# Reading an interface: a minibinder for a Pseudomonas DUF7683 protein

The target is a DUF7683 domain-containing protein from Pseudomonas, possibly just one domain of it: MTVFRAGKAPLKFEIHGAPTNSDDAVFETKLPTLTTEMLMPIMDWQSEADAVHSYLLTQEQASAIERLTAIPLPKDLELYISCHC

The starting design is a 94-residue minibinder: SDRLLFERILDPKNALMVYENEKGNVVFQFLQGGHLNAAEAGPATNSDPVRDRLRAAKSFEEEIRIAAPALKSLGFKILRTKKGVLLPVPPRKQ

The predicted pose of the binder on its target:
């Protein structure tokens, strides 16, 4: 199945943060240096098709992303990763 | 092969597609201001009421407000971003 994005343009990633038991994000940051290839081993994705879903991050995944990007992430929020094109 | 069940394409950054994949599961693909999400929602019979509402909708905004929240009844969390984009998040495996 073909995704709607340009298909050839790289995906960009964002992290959103919401309080525990909330559906409303209060934090958002773009991660311009983060690529699908870098995320593949962190997220244990099996293919690039997995990158188009949104995911709740574990603390380990969030820490790995912090180390890779040098962008601090709040420790008191549930963190979600998503993409855009 | 995949089978298209519903499609609304407004422009390169805003679209909704619903299709049945090779496993027989319905997949929703959302493009909202360039934000891309997909959600695999299980057998096609689980999606019939949602597709009927989508066909009756009068606008793209109504289609999104039908599709994203309907996934919540199938076990997805719907996160609303600071910009108002609705992101379906599948439940974690244990």
């Amino acid at each position: 199945m073909t995704v709607f994005r340009a298909g050839k343009a790289p995906l960009k990633f964002e992290i959103h943060g919401a309080p525990t038991n909330s559906d409303d994000a209060v934090f958002e940051t773009k991660l311009p240096t983060l690529t699908t290839e870098m995320l593949m081993p962190i997220m244990d994705w099996q293919s690039e098709a997995d990158a188009v879903h949104s995911y709740l991050l574990t603390q380990e995944q969030a820490s790995a992303i912090e180390r890779l990007t040098a962008i601090p992430l709040p420790k008191d929020l549930e963190l979600y990763i998503s993409c855009h094109c | 092969s995949d089978r298209l069940l519903f499609e609304r394409i407004l422009d390169p950054k805003n679209a909704l597609m619903v299709y049945e994949n090779e496993k027989g599961n319905v997949v929703f693909q959302f493009l909202q201001g360039g934000h891309l999400n997909a959600a695999e929602a299980g057998p096609a019979t689980n999606s019939d009421p949602v597709r009927d509402r989508l066909r009756a909708a009068k606008s793209f905004e109504e289609e999104i407000r039908i599709a994203a929240p309907a996934l919540k009844s199938l076990g997805f969390k719907i996160l609303r971003t600071k910009k108002g984009v609705l992101l379906p998040v599948p439940p974690r495996k244990q």

Nothing here is measured; every structure and every effect on binding is a model's prediction.

The site includes the target's N-terminal residues M1 to R5, the segments V52 to L56 and S22 to E28, and a strand surface bearing H16, E78 and Y80 that runs on to the terminal C85. Binder strands 2 and 3 face the N-terminal residues, strand 4 lies between target V52 and C83, strand 5 follows target D23 to A25, and strand 6 crosses target S54 and Y80. Each candidate adds mutations to the running best, initially the starting design.

## 1. N25Y and E63A

For the N25Y/E63A variant, we'd expect binding to be stronger than the starting design's. Neither position, in strand 3 and helix 2 respectively, holds a steady target contact before or after. Elsewhere, binder L36, A38 and L87 gain packing against target F4, H53 and H16, so any benefit is probably indirect. Both mutations carry forward.

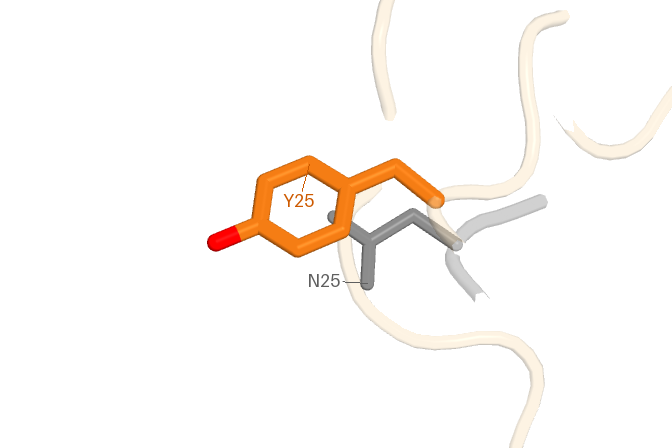
N25Y, with no target residue near enough to draw; close-ups show old side chains in gray, new ones in orange and target residues in blue. In every panel, a dashed line is a polar contact in that particular model; some don't hold up in repeat predictions, and the text doesn't count them.

## 2. P12E and K82P

Against the running best, P12E with K82P likely wins on binding. Loop position 12 stays clear of the target. At loop position 82, lysine packs on target V26 and F27, whereas proline rests against A25 and E28 and may stiffen the turn after strand 5. Binder Q29 gains a hydrogen bond to target V3's backbone, although binder L87 loses packing. Both mutations are kept.

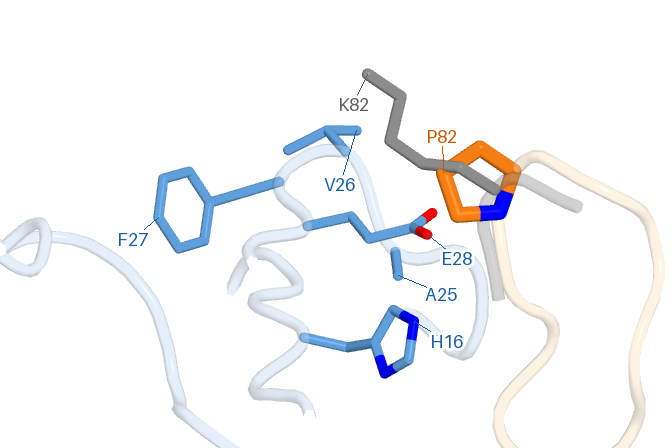
K82P with target H16 and A25 to E28.

## 3. N37F and E40A

With N37F and E40A in place, the binder is predicted to underperform the running best by a wide margin. In strand 4, N37 hydrogen-bonds to target S54; phenylalanine cannot, and leans on target S82 instead. Position 40 only grazes target H53 either way. Losing a matched polar partner plausibly costs more than the ring repays.

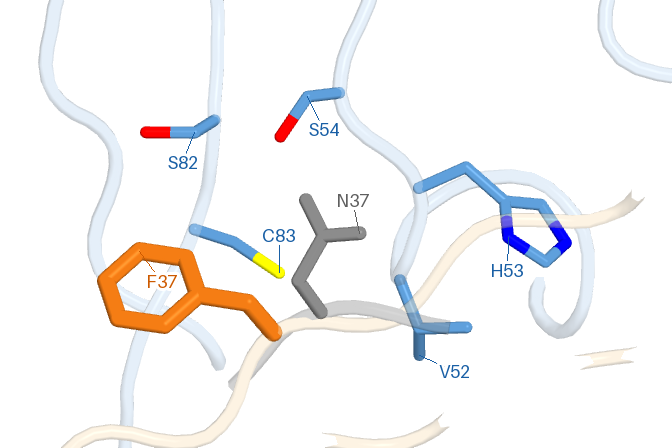
N37F with target V52 to S54, S82 and C83.

## 4. Q29A and F30Q

Predicted binding by the Q29A/F30Q variant trails far behind that of the running best. In strand 3, Q29 packs on target T2 and F4 and hydrogen-bonds to V3's backbone. Alanine keeps none of this, presumably for lack of reach and a polar tip. F30Q also removes a faint contact with target F4.

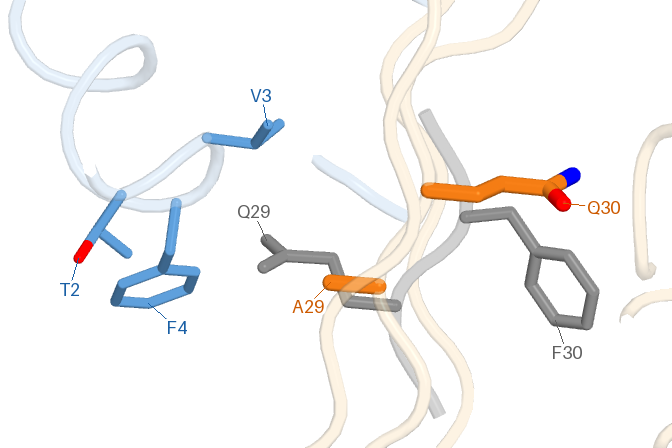
Q29A and F30Q with target T2, V3 and F4.

## 5. A15V and Y19N

For the A15V/Y19N variant, we'd expect binding to be much weaker than the running best's. Both positions lie in strand 2. Valine packs on target F4 as alanine does, but asparagine gives up tyrosine's packing and hydrogen bond at target M1. Hydrogen bonds from binder Q29 to target V3 and binder A38 to target V52 also disappear. The lost ring, the added bulk or both may unsettle this corner.

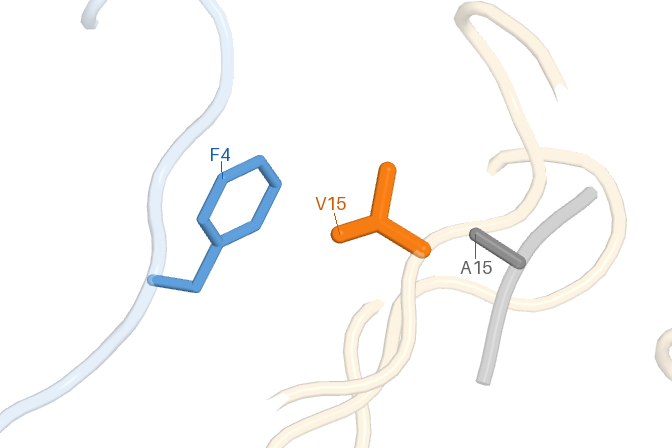
A15V with target F4.

## 6. E40L and R92F

Against the running best, E40L with R92F likely loses heavily on binding. Binder R92, in the C-terminal loop, packs on target L56, but phenylalanine finds no steady contact. L40 loses glutamate's light touch on target H53, and the salt bridge from binder K83 to target E28 goes too. Greater hydrophobicity need not produce packing.

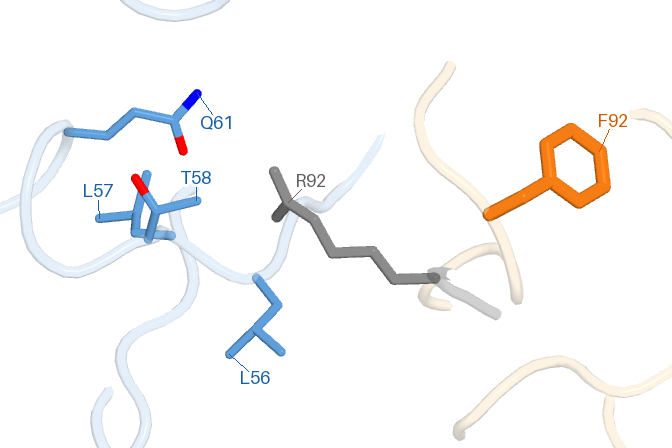
R92F with target L56, L57, T58 and Q61.

## 7. L36T and V89A

With L36T and V89A in place, the binder is predicted to fall well short of the running best. Strand 4's L36 packs among target F4, V52 and C85; threonine keeps only the backbone hydrogen bond to C83. In strand 6, alanine trades valine's packing on target S54, Y55 and Y80 for backbone bonds to S54 and L56. These apparently cannot make up for the lost nonpolar contact.

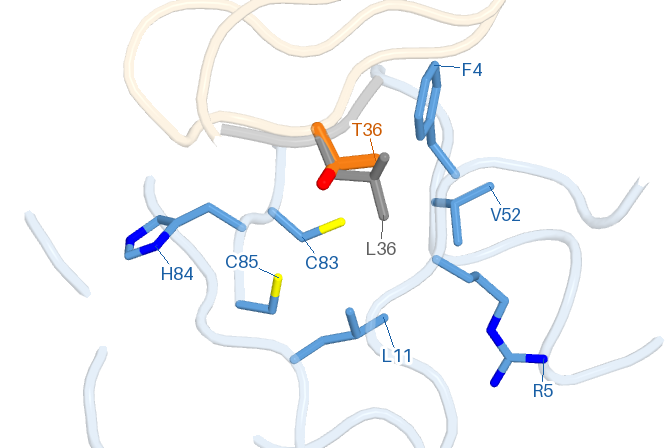
L36T with target F4, R5, V52 and C83 to C85.

## 8. L31K and R92K

Predicted binding by the L31K/R92K variant lags far behind that of the running best. At strand 3 position 31, lysine retains leucine's packing on target F4 and adds C85, but brings charge to a largely nonpolar patch. K92 only brushes target L56, where arginine packs. Either change could be responsible.

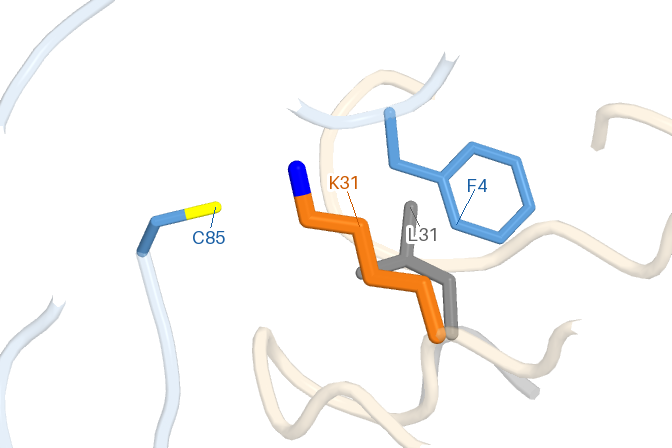
L31K with target F4 and C85.

## 9. G34K and P82S

For the G34K/P82S variant, we'd expect binding to be much weaker than the running best's. Loop position 34 keeps its backbone hydrogen bond to target C85. Serine replaces proline's packing on target A25 and E28 with a hydrogen bond to E28. Binder R80 loses its salt bridge to target D24, and binder Q29 its bond to target V3, suggesting a disturbance beyond the mutated loops.

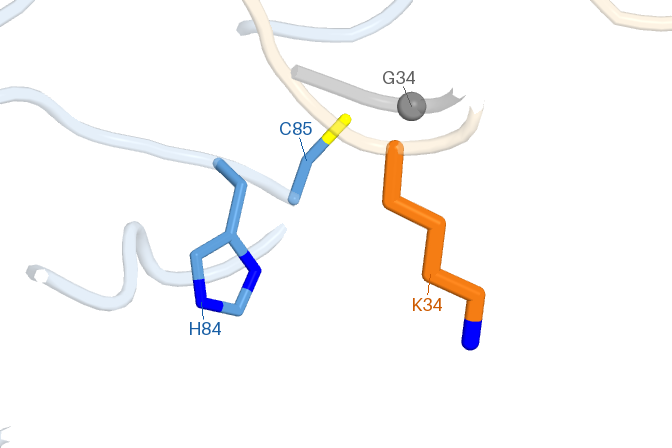
G34K with target H84 and C85.

## 10. A15G and Q29E

Against the running best, A15G with Q29E likely wins on binding. Glutamate, shaped much like glutamine, preserves the packing on target T2 and F4 and the hydrogen bond to V3's backbone. Glycine at 15 makes only slight contact with target F4, where alanine packs. The contacts do not explain the gain. Both mutations carry forward.

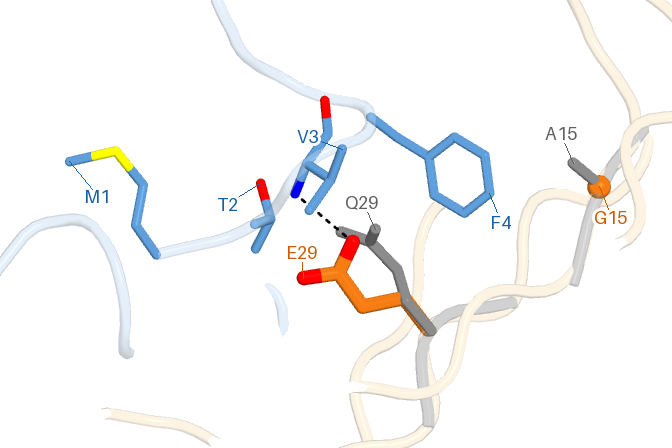
Q29E and A15G with target M1 to F4.

## 11. D2E, I9F, F30Q and A38P

With D2E, I9F, F30Q and A38P in place, the binder is predicted to underperform the running best badly. The pose shifts, and every mutated position loses its contacts: D2 with target M1, I9 and F30 with target F4, and A38 with target V52 and H53. Proline lacks an amide hydrogen and fits strands poorly, so it may break the backbone pairing with target V52, though the other mutations could contribute.

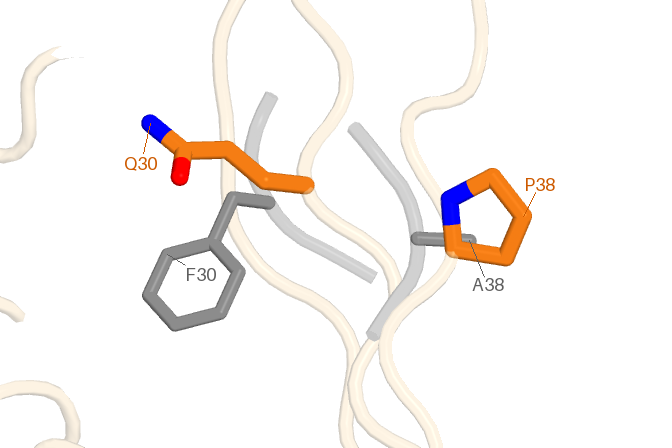
A38P and F30Q, with the old binder laid onto the new pose and no target residue near enough to draw.

## 12. L36V and E40Q

Predicted binding by the L36V/E40Q variant falls far below that of the running best. L36 packs on target F4, R5, V52 and C85 and pairs with C83's backbone, while valine merely skims F4, V52 and C83. Like threonine, it is shorter and branches near the backbone, so leucine's reach probably matters. Q40 loses the faint contact with target H53.

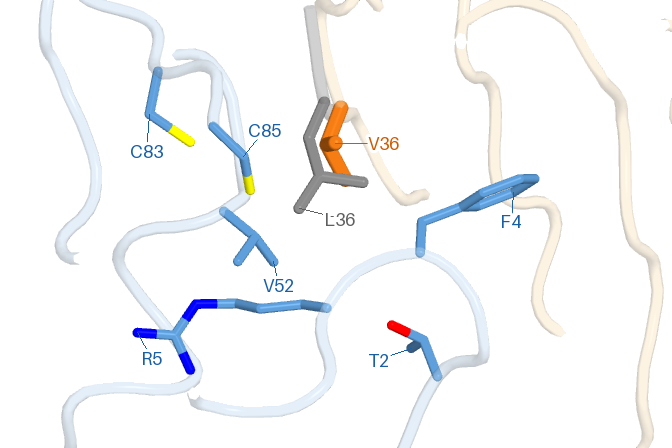
L36V with target F4, R5, V52, C83 and C85.

## 13. E7Q and M17R

For the E7Q/M17R variant, we'd expect binding to be much weaker than the running best's. Strand 1 position 7 has no steady target contact in either form. In strand 2, M17 packs on target V3 and F4, while arginine engages neither, and binder Y19 loses its bond to target M1. A charged group seems ill suited to this nonpolar surface.

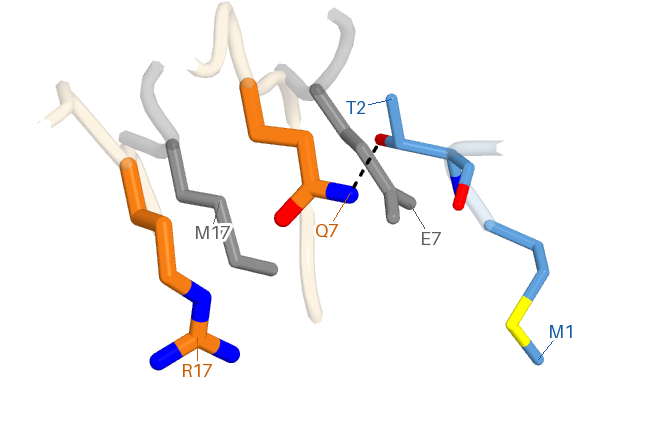
M17R and E7Q with target M1 and T2, the old binder laid onto the new pose.

## 14. L87Q and V89D

Against the running best, L87Q with V89D likely loses heavily on binding. Beforehand, strand 6's L87 lightly touches target H16, S54 and S82, and V89 packs on target S54 and Y80. The variant cannot be placed reliably, so its contacts are unknown. Burying polar groups, especially aspartate beside target Y80, may be too costly.

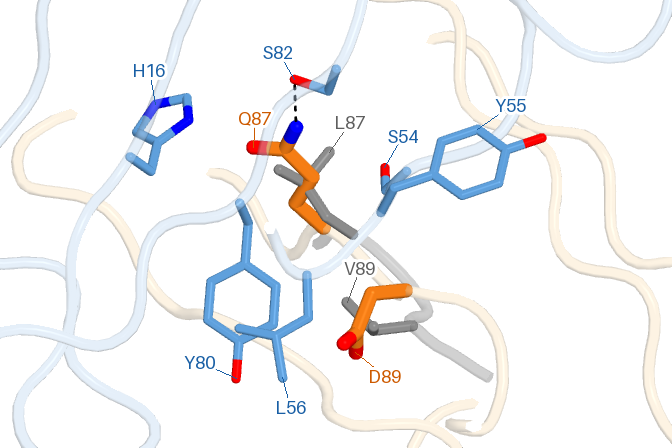
V89D and L87Q with target H16, S54 to L56, Y80 and S82.

## 15. E22K, F30M, P69D and A70I

With E22K, F30M, P69D and A70I in place, the binder is predicted to outperform the running best. None of the new residues steadily contacts the target, and some packing on target H53 and D23 is lost, so the interface does not explain the result. Removing proline from helix 2, at position 69, might steady the binder's fold, but no variant isolates that change. All four are kept.

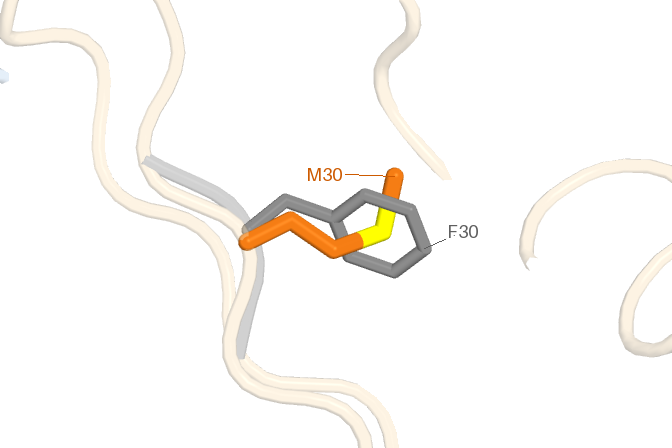
F30M, with no target residue near enough to draw.

## 16. L16R and A38V

Predicted binding by the L16R/A38V variant trails far behind that of the running best. Strand 2 position 16 loses its slight contact with target F4, and position 38 its backbone bond to target V52. The pose shifts, and binder M17 leaves target V3 and F4. Valine's branching close to the backbone may hinder pairing, or arginine may disturb the sheet.

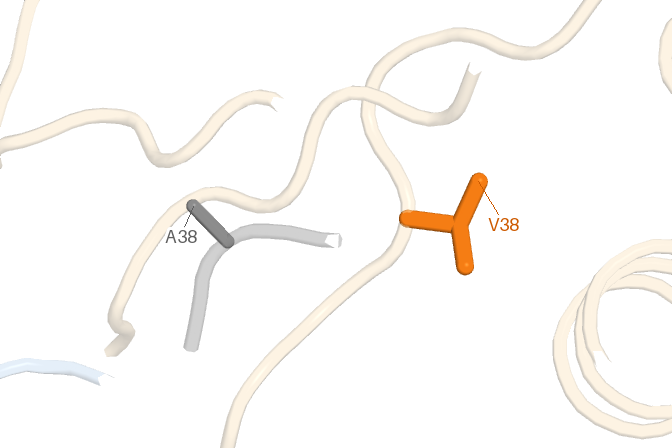
A38V, with the old binder laid onto the new pose and no target residue near enough to draw.

## 17. L16F, M17F, Y19K and G34D

For the L16F/M17F/Y19K/G34D variant, we'd expect binding to be weaker than the running best's. F16 still grazes target F4, F17 still packs on V3 and F4, and position 19 moves its light contact from target M1 to T2 and V3. D34 keeps the backbone bond to target C85 and adds a salt bridge to target K30. However, binder I9 leaves target F4, and binder E29 loses its hold on target T2 and V3, which may outweigh the new bridge.

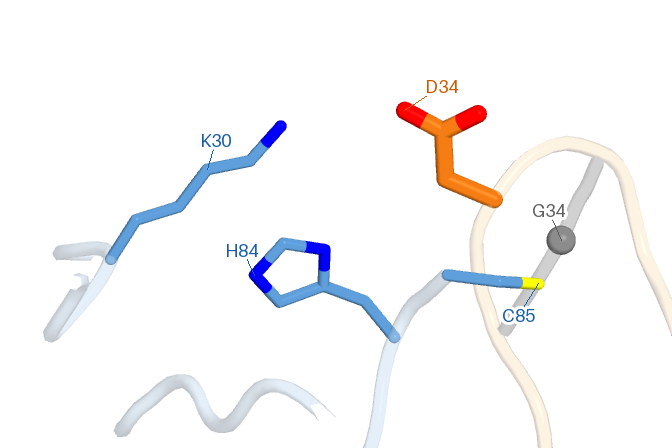
G34D with target K30, H84 and C85.

## 18. G34A, A38L, T81V and P82K

Against the running best, the G34A/A38L/T81V/P82K combination likely ties on binding. A34 preserves the bond to target C85. L38 keeps the backbone pairing with target V52, packs on V52 and H53, and hydrogen-bonds to H53, so size alone seems no obstacle at 38. V81 adds target A25 to threonine's packing on H16. Conversely, K82 gives up proline's packing and just brushes target E28, and binder H35 leaves target H84. Gains and losses may cancel, and the running best stands.

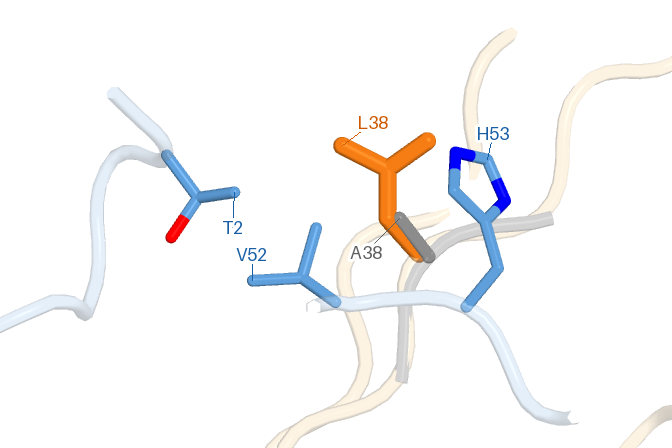
A38L with target T2, V52 and H53.

## 19. K58D and K77T

With K58D and K77T in place, the binder is predicted to underperform the running best by a wide margin. Loop residue K58 has no steady target contact. Strand 5's K77 forms a salt bridge with target E78, hydrogen-bonds to S22's backbone and Y80, and packs on Y80. No trustworthy placement emerges for the variant. Threonine has neither lysine's reach nor its charge, making K77T the likelier cause.

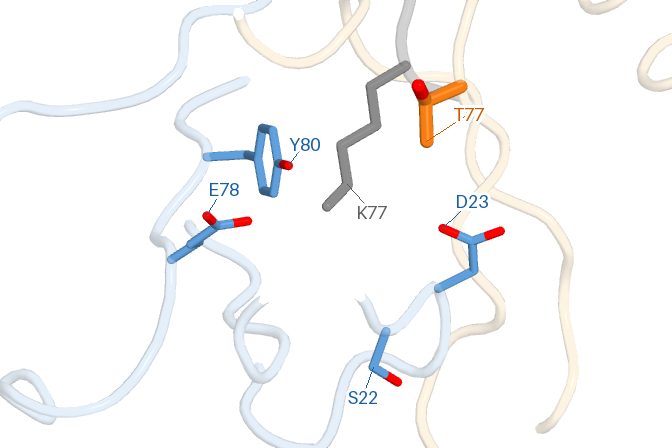
K77T with target S22, D23, E78 and Y80.

## The resulting design

The overall best is candidate 15: SDRLLFERILDEKNGLMVYENKKGYVVFEMLQGGHLNAAEAGPATNSDPVRDRLRAAKSFEEAIRIAADILKSLGFKILRTPKGVLLPVPPRKQ

It carries P12E, A15G, E22K, N25Y, Q29E, F30M, E63A, P69D, A70I and K82P. Its interface is modelled with confidence, and its predicted binding is far better than the starting design's.

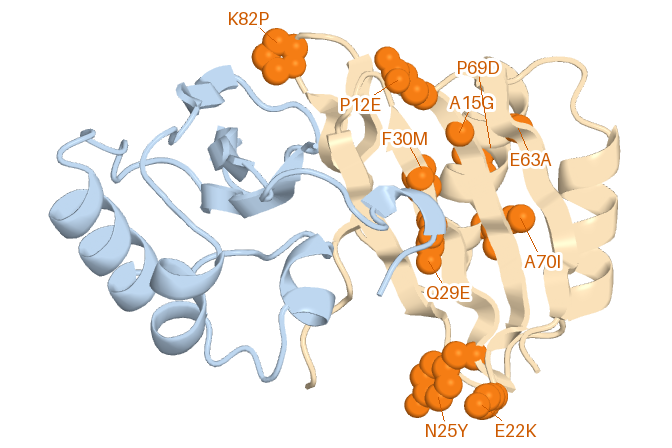
The final complex, with the target in pale blue, the binder in pale orange and side chains that differ from the start as orange spheres.

## What this target wants

Mutations always come in groups here, so preferences at single positions are inferences. The predictions favor nonpolar cover for target V3 and F4 from binder I9, M17, L31 and L36, with leucine's reach at 36. Position 29 suits glutamate or glutamine, which can both pack and hydrogen-bond to the target's backbone.

They also favor intact backbone pairing: binder 34, 36 and 38 with target C85, C83 and V52, and binder R80 with target D23 and A25. Alanine or leucine fits at 38. Around this framework, the preferred polar partners are binder N37 for target S54, and binder K77, R80 and K83 for the acidic target residues E78, D24 and E28. Binder V89 on target Y80 and binder R92 on target L56 supply further packing.

The changes to avoid, by these predictions, are charge at 17, 31 or 89, shorter side chains at 29, 36, 77 or 89, an aromatic ring at 37, and proline or valine at 38. Every replacement of binder E40 or R92 also belongs to a losing candidate. Most retained mutations make no steady target contact, so the predictions favor preserving the interface while varying the scaffold around it.